Designing a minibinder against a butterfly dehydrogenase

The surface covered by the binder combines the face of a helix, an exposed β-strand and the loops nearby. It belongs to a 15-hydroxyprostaglandin dehydrogenase [NAD(+)]-like protein from Bicyclus anynana. All structures and binding effects described here are computed predictions, plausible but unmeasured.

Target sequence: MSYSLNGKIVLVTGAASGIGASVLKFLLHENVQHIAMLDVSEEAGNALQNQLNSQNNNNKVTFVKCDVADKENLLQAYKVINDEIGYIDVVINNAGILDDSPDSYMTEININL

Starting binder, 63 residues: MDELLDRFVEALVKAIAEAAEESGSNKTLYFNVSPMLRFFLRHNDDDDEDESKLRFYFKIFPR

Predicted starting complex, target first:
């Protein structure tokens, strides 16, 4: 069975380096409509955004500086993405809490913007 | 980056794509990388780095 993220808007936290940056590269192979990057590092975030967009003529990657531990900062980032890009279909939390329970790896949320 | 971590990320993105295929409008699927990575690393002790096993694990946990 073949699945894709065709037409989906995906948000990745902790996206400017490490596993998060790798996630962005694989997402770009999945026909996503857009990727929103959240990270605290403005320098690393802007650099990776520009690198990936130069490799992709559609400018599918948008960086938003965000400290996900700051709830107001996170809500504002979601609002910006929703207003400028569209409704977020998938959130990939890479900057999250250490938790090794399989039952916590996926949930459905309704982002109330 | 370690080739092992690249295999994890590839499997992760494919599993997310499968889950998102059923996603309707106005629903957001939230995936937490940390527990998925720990699960992957825990089960990577043999030579079998089969991404099908990782997809199987993701399918048996409800959305």
């Amino acid at each position: 069975m073949s699945y894709s993220l065709n037409g989906k808007i995906v948000l990745v936290t902790g996206a400017a380096s490490g596993i998060g940056a790798s996630v962005l590269k694989f997402l770009l192979h999945e026909n996503v409509q857009h990727i929103a990057m959240l990270d605290v590092s403005e320098e690393a975030g802007n650099a990776l955004q520009n690198q990936l967009n130069s490799q992709n003529n559609n400018n599918k990657v948008t960086f938003v500086k965000c400290d996900v531990a700051d709830k107001e900062n996170l809500l504002q980032a979601y609002k910006v993405i929703n207003d400028e890009i569209g409704y977020i279909d998938v959130v990939i939390n890479n900057a999250g809490i250490l938790d090794d329970s399989p039952d916590s790896y996926m949930t459905e949320i309704n982002i109330n913007l | 980056m370690d080739e092992l971590l690249d295999r994890f990320v590839e499997a992760l993105v494919k599993a997310i794509a499968e889950a998102a295929e059923e996603s309707g409008s106005n629903k957001t699927l939230y995936f937490n990388v940390s527990p998925m990575l720990r699960f992957f690393l825990r089960h990577n002790d043999d030579d079998d780095e089969d991404e099908s096993k990782l997809r199987f694990y993701f399918k048996i946990f409800p959305r």

The binder lays its first helix across target Phe26, Ile92 and Tyr3, and pairs a strand with the target backbone from Asp89 to Asn93. Substitutions are always in the binder, and each trial is compared with the current lead, the best design so far.

Trial 1. Ile16Val+Glu18Arg is predicted to be helpful. In the first helix, the smaller Val16 keeps target Val90 and Ile92 and adds Leu5, while Arg18 stays against target Tyr3 and reaches Ile109. The pose shifts, and binder Glu22 gains a hydrogen bond to Tyr3. Either substitution could be responsible, and both enter the lead.

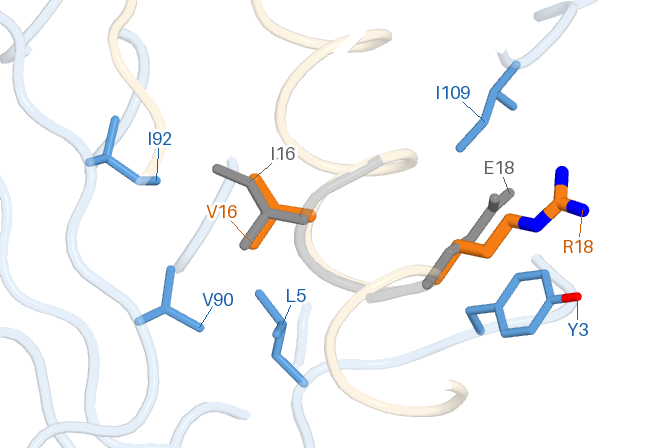
Ile16Val+Glu18Arg near target Tyr3, Leu5, Val90 and Ile92, with old side chains gray, new ones orange and target residues blue. Throughout, dashed lines are the polar contacts of just the one model drawn; the text goes by what most predictions agree on, which may be fewer bonds.

Trial 2. Val16Tyr+Leu29Tyr+Phe31Trp is strongly disfavored by the calculation. No reliable pose emerges. Val16 and Phe31 both lay against target Val90, and residues 29 and 31 made the strand's backbone hydrogen bonds, so three larger side chains may overcrowd this region.

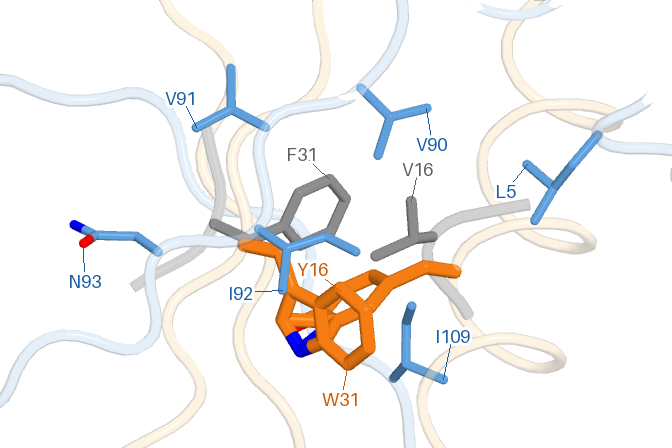
Phe31Trp and Val16Tyr with target Leu5, Val90, Val91 and Ile92.

Trial 3. Arg18Thr+Tyr30Phe is predicted to be harmless, without displacing the lead. The short Thr18 lets go of target Tyr3 and Ile109, whereas Phe30, on the strand, extends its contacts from Val91 to Asn93, Tyr105 and Met106. Losses and gains may cancel.

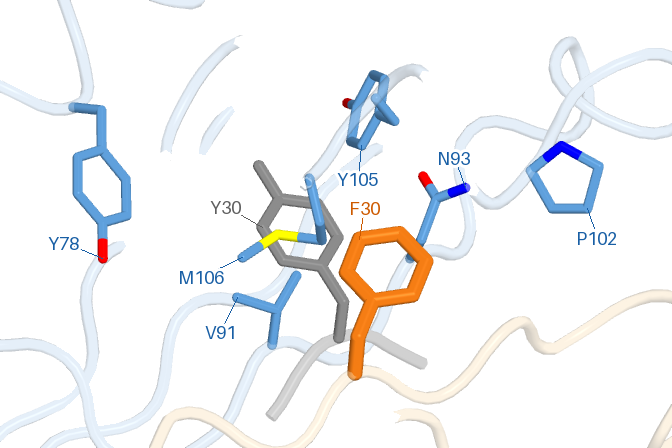
Tyr30Phe with target Val91, Asn93, Tyr105 and Met106.

Trial 4. With Asp6Val+Glu10Tyr+Phe58Trp, the modelled interface is about as good as before, and the lead stands. In the first helix, Val6 makes firmer contact with target Phe26, and Tyr10 touches that ring as glutamate did. Trp58 loses target Thr107. Extra hydrophobic surface beside Phe26 brings no net gain in this combination.

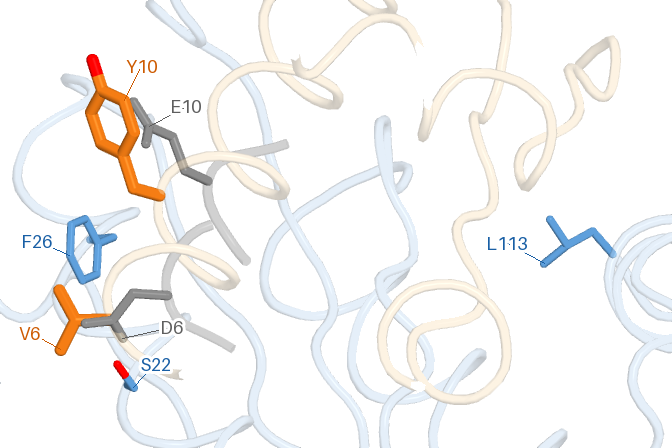
Glu10Tyr and Asp6Val beside target Ser22 and Phe26.

Trial 5. The calculation favors Ser34Ala+Tyr57Phe+Phe61Val, and all three are carried forward. Val61, in the final loop, trades a glancing contact with target Tyr87 for one with Met106; Ala34 and Phe57 have no lasting partner. As the pose shifts, binder Leu12 meets target Ile92 and Arg18 hydrogen-bonds to Tyr3, so the benefit may be indirect.

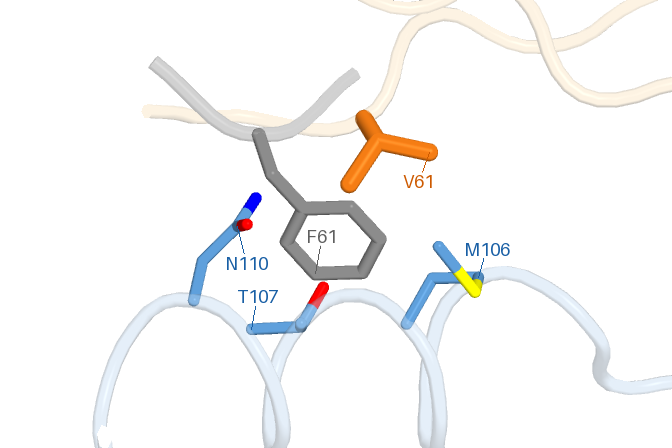
Phe61Val near target Met106, Thr107 and Asn110.

Trial 6. Arg18Lys+Thr28Asn is predicted to be harmful. Lys18 still touches target Tyr3 but lacks arginine's hydrogen bond. Asn28, just before the strand, preserves the hydrogen bonds to target Tyr87 and the Ile88 backbone. Binder Leu12 also leaves Ile92, so the cost may lie mainly along the helix.

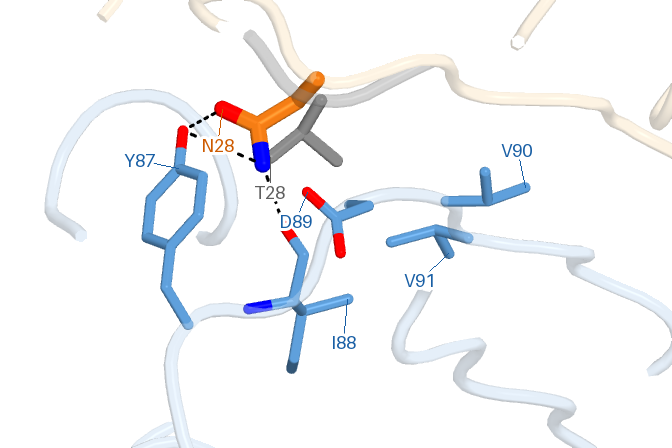
Thr28Asn beside target Tyr87, Ile88 and Asp89.

Trial 7. On making Tyr30Thr+Arg63Asn, the modelled interface deteriorates. Tyr30 touched target Val91, Asn93 and Met106 and hydrogen-bonded to Asn93; threonine reaches only Val91. The terminal Asn63 gives up arginine's hydrogen bond to target Tyr87, and binder Leu12 and Val16 both slip off Ile92.

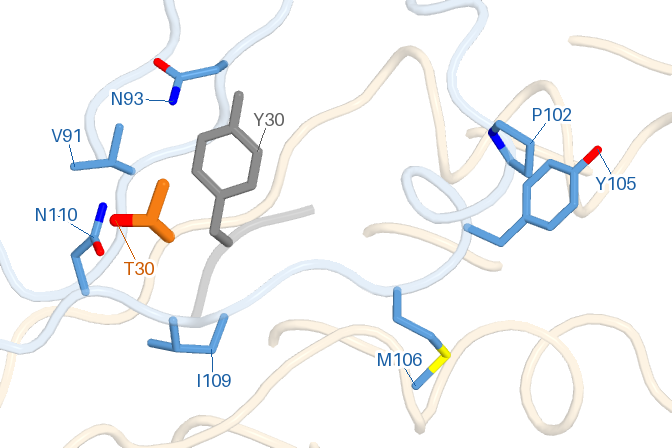
Tyr30Thr with target Val91, Asn93 and Met106.

Trial 8. Tyr30Thr+Pro62Ala is disfavored by the calculation. Thr30 again keeps only target Val91, the helix again leaves Ile92, and residue 62 loses its backbone hydrogen bond to target Asn110. The repeated pattern, with Phe30 tolerated earlier, suggests that position 30 needs a ring's reach, although Thr30 is never tested alone.

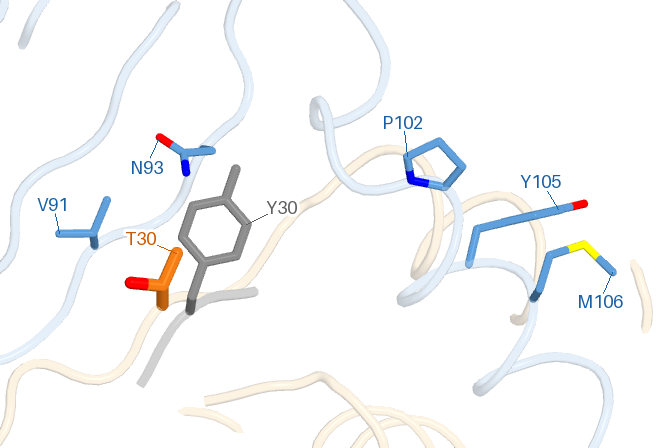
Tyr30Thr near target Val91, Asn93 and Tyr105.

Trial 9. Asp2Ser+Asp6Glu+Asp50Ala is predicted to be helpful and joins the lead. Glu6 only grazes target Ser22 and Phe26, as aspartate did, and positions 2 and 50 stay clear of the target. Binder Met1 newly touches Ser22, but the contacts explain little. Glutamate and alanine suit helices better than aspartate, which might contribute.

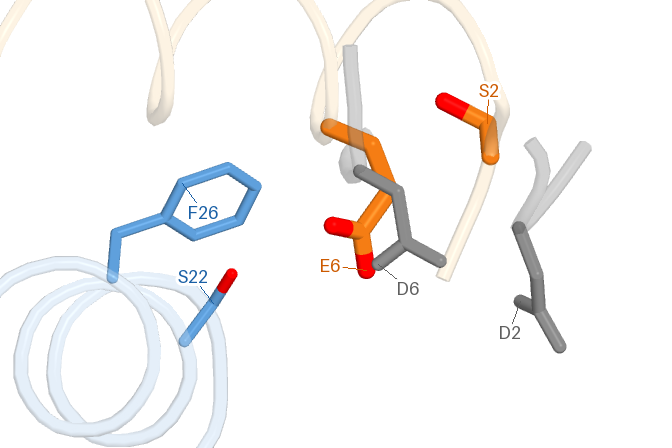
Asp6Glu and Asp2Ser, shown with target Ser22 and Phe26.

Trial 10. Glu10Phe+Val16Asp+Leu29Asn is predicted to be very harmful. The binder can no longer be placed with confidence. Asp16 is a likely cause, since it puts a charge where valine met the hydrophobic target residues Leu5, Val90 and Ile92, though the other substitutions may contribute.

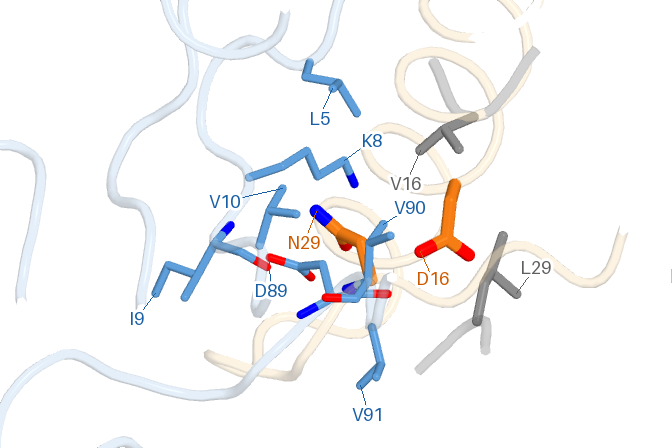
Leu29Asn and Val16Asp, laid onto the earlier pose, near target Leu5, Asp89 and Val90.

Trial 11. With Glu10Arg+Ser23Asp, the modelled interface improves, and both are retained. Arg10 lies against target Phe26 as glutamate did, and a positive side chain may suit an aromatic ring better. The loop residue Asp23 has no steady partner, while binder Thr28 gains target Val90. The credit cannot be divided.

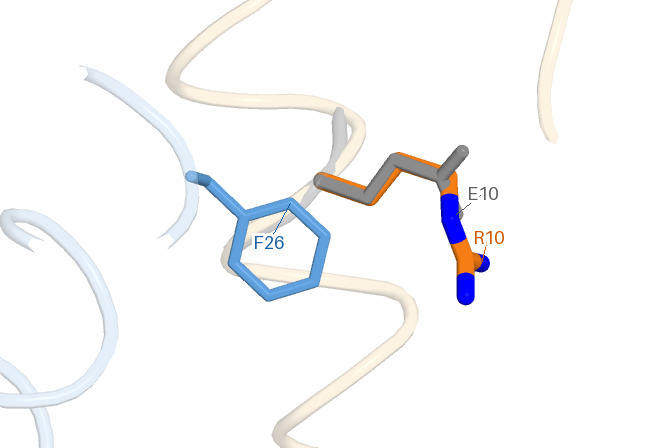
Glu10Arg beside target Phe26, with the old binder laid onto the new pose.

Trial 12. The calculation disfavors Met1Phe+Leu29Met. Phe1 gains target Ile19 and Ser22, and Met29 keeps the backbone bonds to Asp89 and Val91, but binder Thr28 loses Val90. New contacts at the chain's tip apparently do not compensate for a disturbance near the strand.

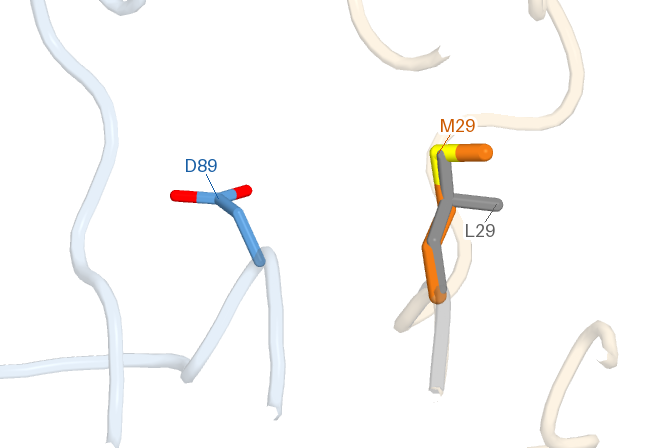
Leu29Met near target Asp89, with the old binder laid onto the new pose.

Trial 13. Glu21Gln+Phe31Leu+Arg38Asn is predicted to be harmful. Gln21 preserves the contacts with target Tyr3 and Ser4, and position 38 stays out of contact. Leu31 keeps the strand pairing but moves from target Val90 to Ile92, which binder Leu12 and Val16 both lose. The phenyl ring may help seat the helix.

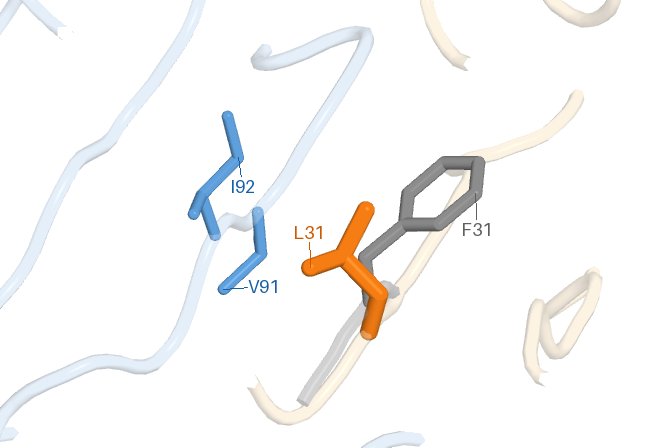
Phe31Leu with target Val91 and Ile92, the old binder laid onto the new pose.

Trial 14. Under Glu22Phe+Leu41Tyr+Arg42Leu, the modelled interface deteriorates sharply. Glu22 only brushed target Tyr3, and none of the new side chains holds the target. Yet the pose shifts, separating binder Leu12 from Ile92 and breaking Glu21's hydrogen bond to the Ser4 backbone. The binder's own fold may be disturbed.

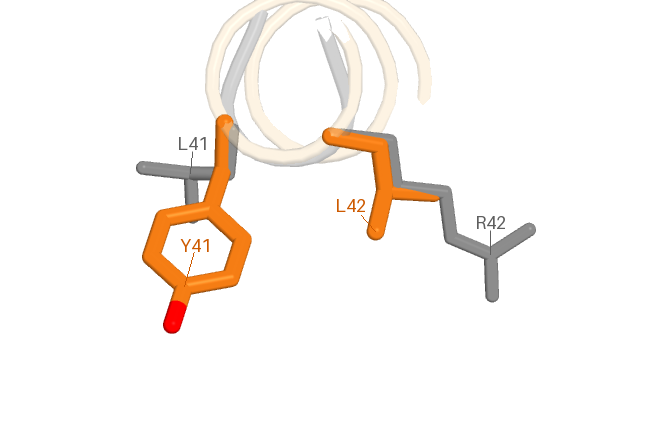
Leu41Tyr and Arg42Leu, with the old binder laid onto the new pose and no target residue close enough to draw.

Trial 15. Ala17Tyr+Arg63Ile is heavily disfavored by the calculation. Tyr17 meets the same target residues as alanine, Tyr3, Ser4 and Leu5, but neighboring Arg18 loses Tyr3 altogether and Leu12 loses Ile92. The large ring probably wedges the helix away. Ile63 also retains little contact with target Tyr87.

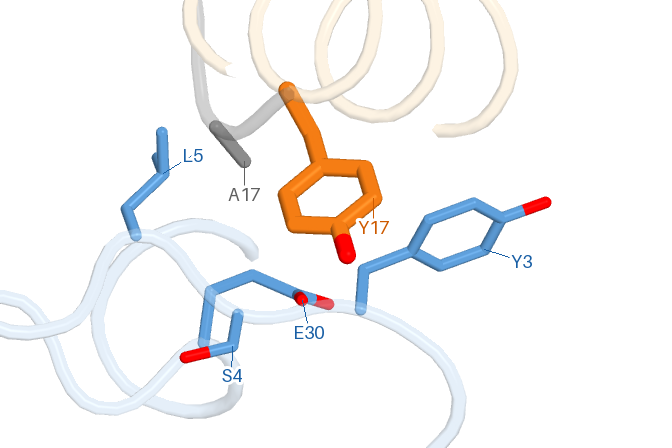
Ala17Tyr against target Tyr3, Ser4 and Leu5.

Trial 16. Glu22Leu+Leu41Gly is predicted to be very harmful. Leu22 makes fuller contact with target Tyr3, and position 41 touches the target neither before nor after, so contacts do not explain the result. Glycine may weaken the second helix, but both poor variants at 41 also replace Glu22, leaving the cause open.

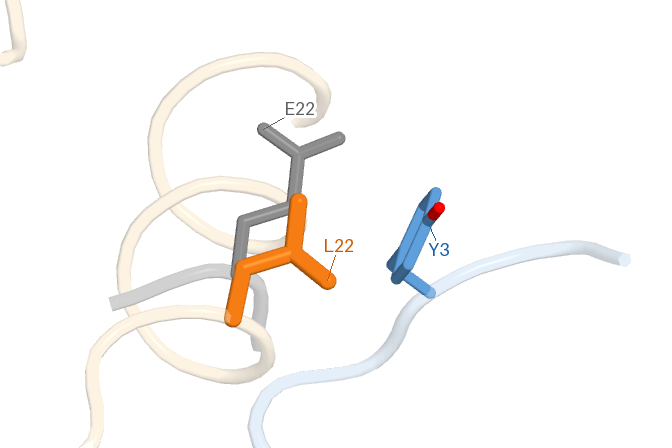
Glu22Leu beside target Tyr3, with the old binder laid onto the new pose.

Trial 17. With Arg10Met+Val16Phe+Arg38Lys, the modelled interface deteriorates greatly. Met10 keeps target Phe26, and Lys38 has no steady partner. Phe16 keeps Leu5 and Val90 but loses Ile92, while binder Val13 parts from target Phe26 and Leu27. As with Tyr16, a ring seems too bulky for this hydrophobic patch.

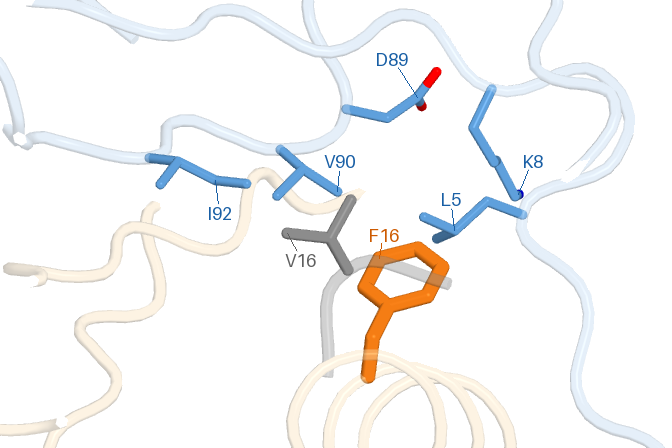
Val16Phe among target Leu5, Val90 and Ile92.

Trial 18. The calculation strongly disfavors Glu6Ile+Val13Ile+Glu51Trp. Ile6 loosens the contact with target Phe26, Ile13 keeps Phe26, Leu27 and Glu30 but loses Val23, and Trp51 gives up a faint contact with Tyr3. Binder Leu12 and Thr28 also lose target Ile92 and Val90. Even one extra carbon at 13 may unseat the helix, though no variant isolates it.

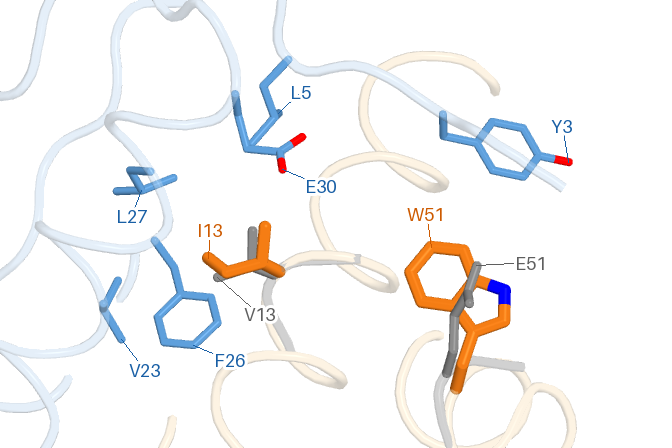
Val13Ile and Glu51Trp with target Tyr3, Val23, Phe26 and Leu27, the old binder laid onto the new pose.

The best design overall is the lead from trial 11, carrying the substitutions of trials 1, 5, 9 and 11. It is predicted to be far better than the start, with a confidently modelled interface.

Final binder: MSELLERFVRALVKAVARAAEEDGSNKTLYFNVAPMLRFFLRHNDDDDEAESKLRFFFKIVPR

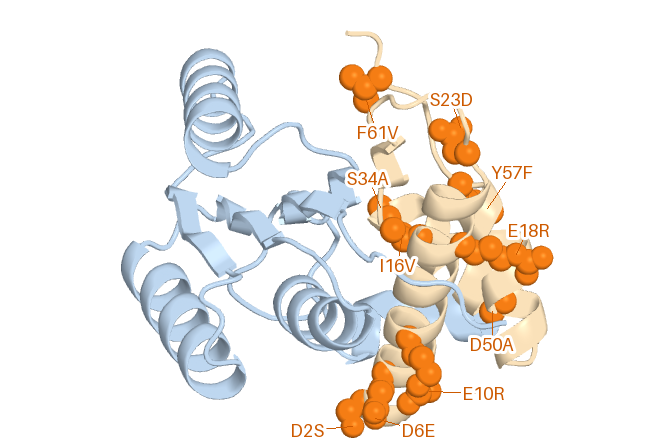
The final complex, with the target pale blue, the binder pale orange and side chains that differ from the start as orange spheres.

For this target, the predictions favor a closely seated helix beside a paired strand. On the helix, they favor compact hydrophobic residues: Val9 and Val13 against target Val23 and Phe26, Val16 against Leu5, Val90 and Ile92, Leu12 against Ile92, and a small Ala17 against Tyr3, Ser4 and Leu5. Long polar side chains suit the edges, with Arg10 at target Phe26 and Arg18 and Glu21 around Tyr3.

Along the strand, the favored designs keep the backbone hydrogen bonds from binder residues 29, 31 and 33 to target Asp89, Val91 and Asn93, with aromatic rings at 30 and 31 and Thr28 bonding to Tyr87 and Ile88. Since substitutions were tried in groups, the cautions are inferences: avoid bulk at 13, 16 and 17, charge at 16, a short side chain at 30, and replacing Glu22 and Leu41 together, even though neither holds the target firmly.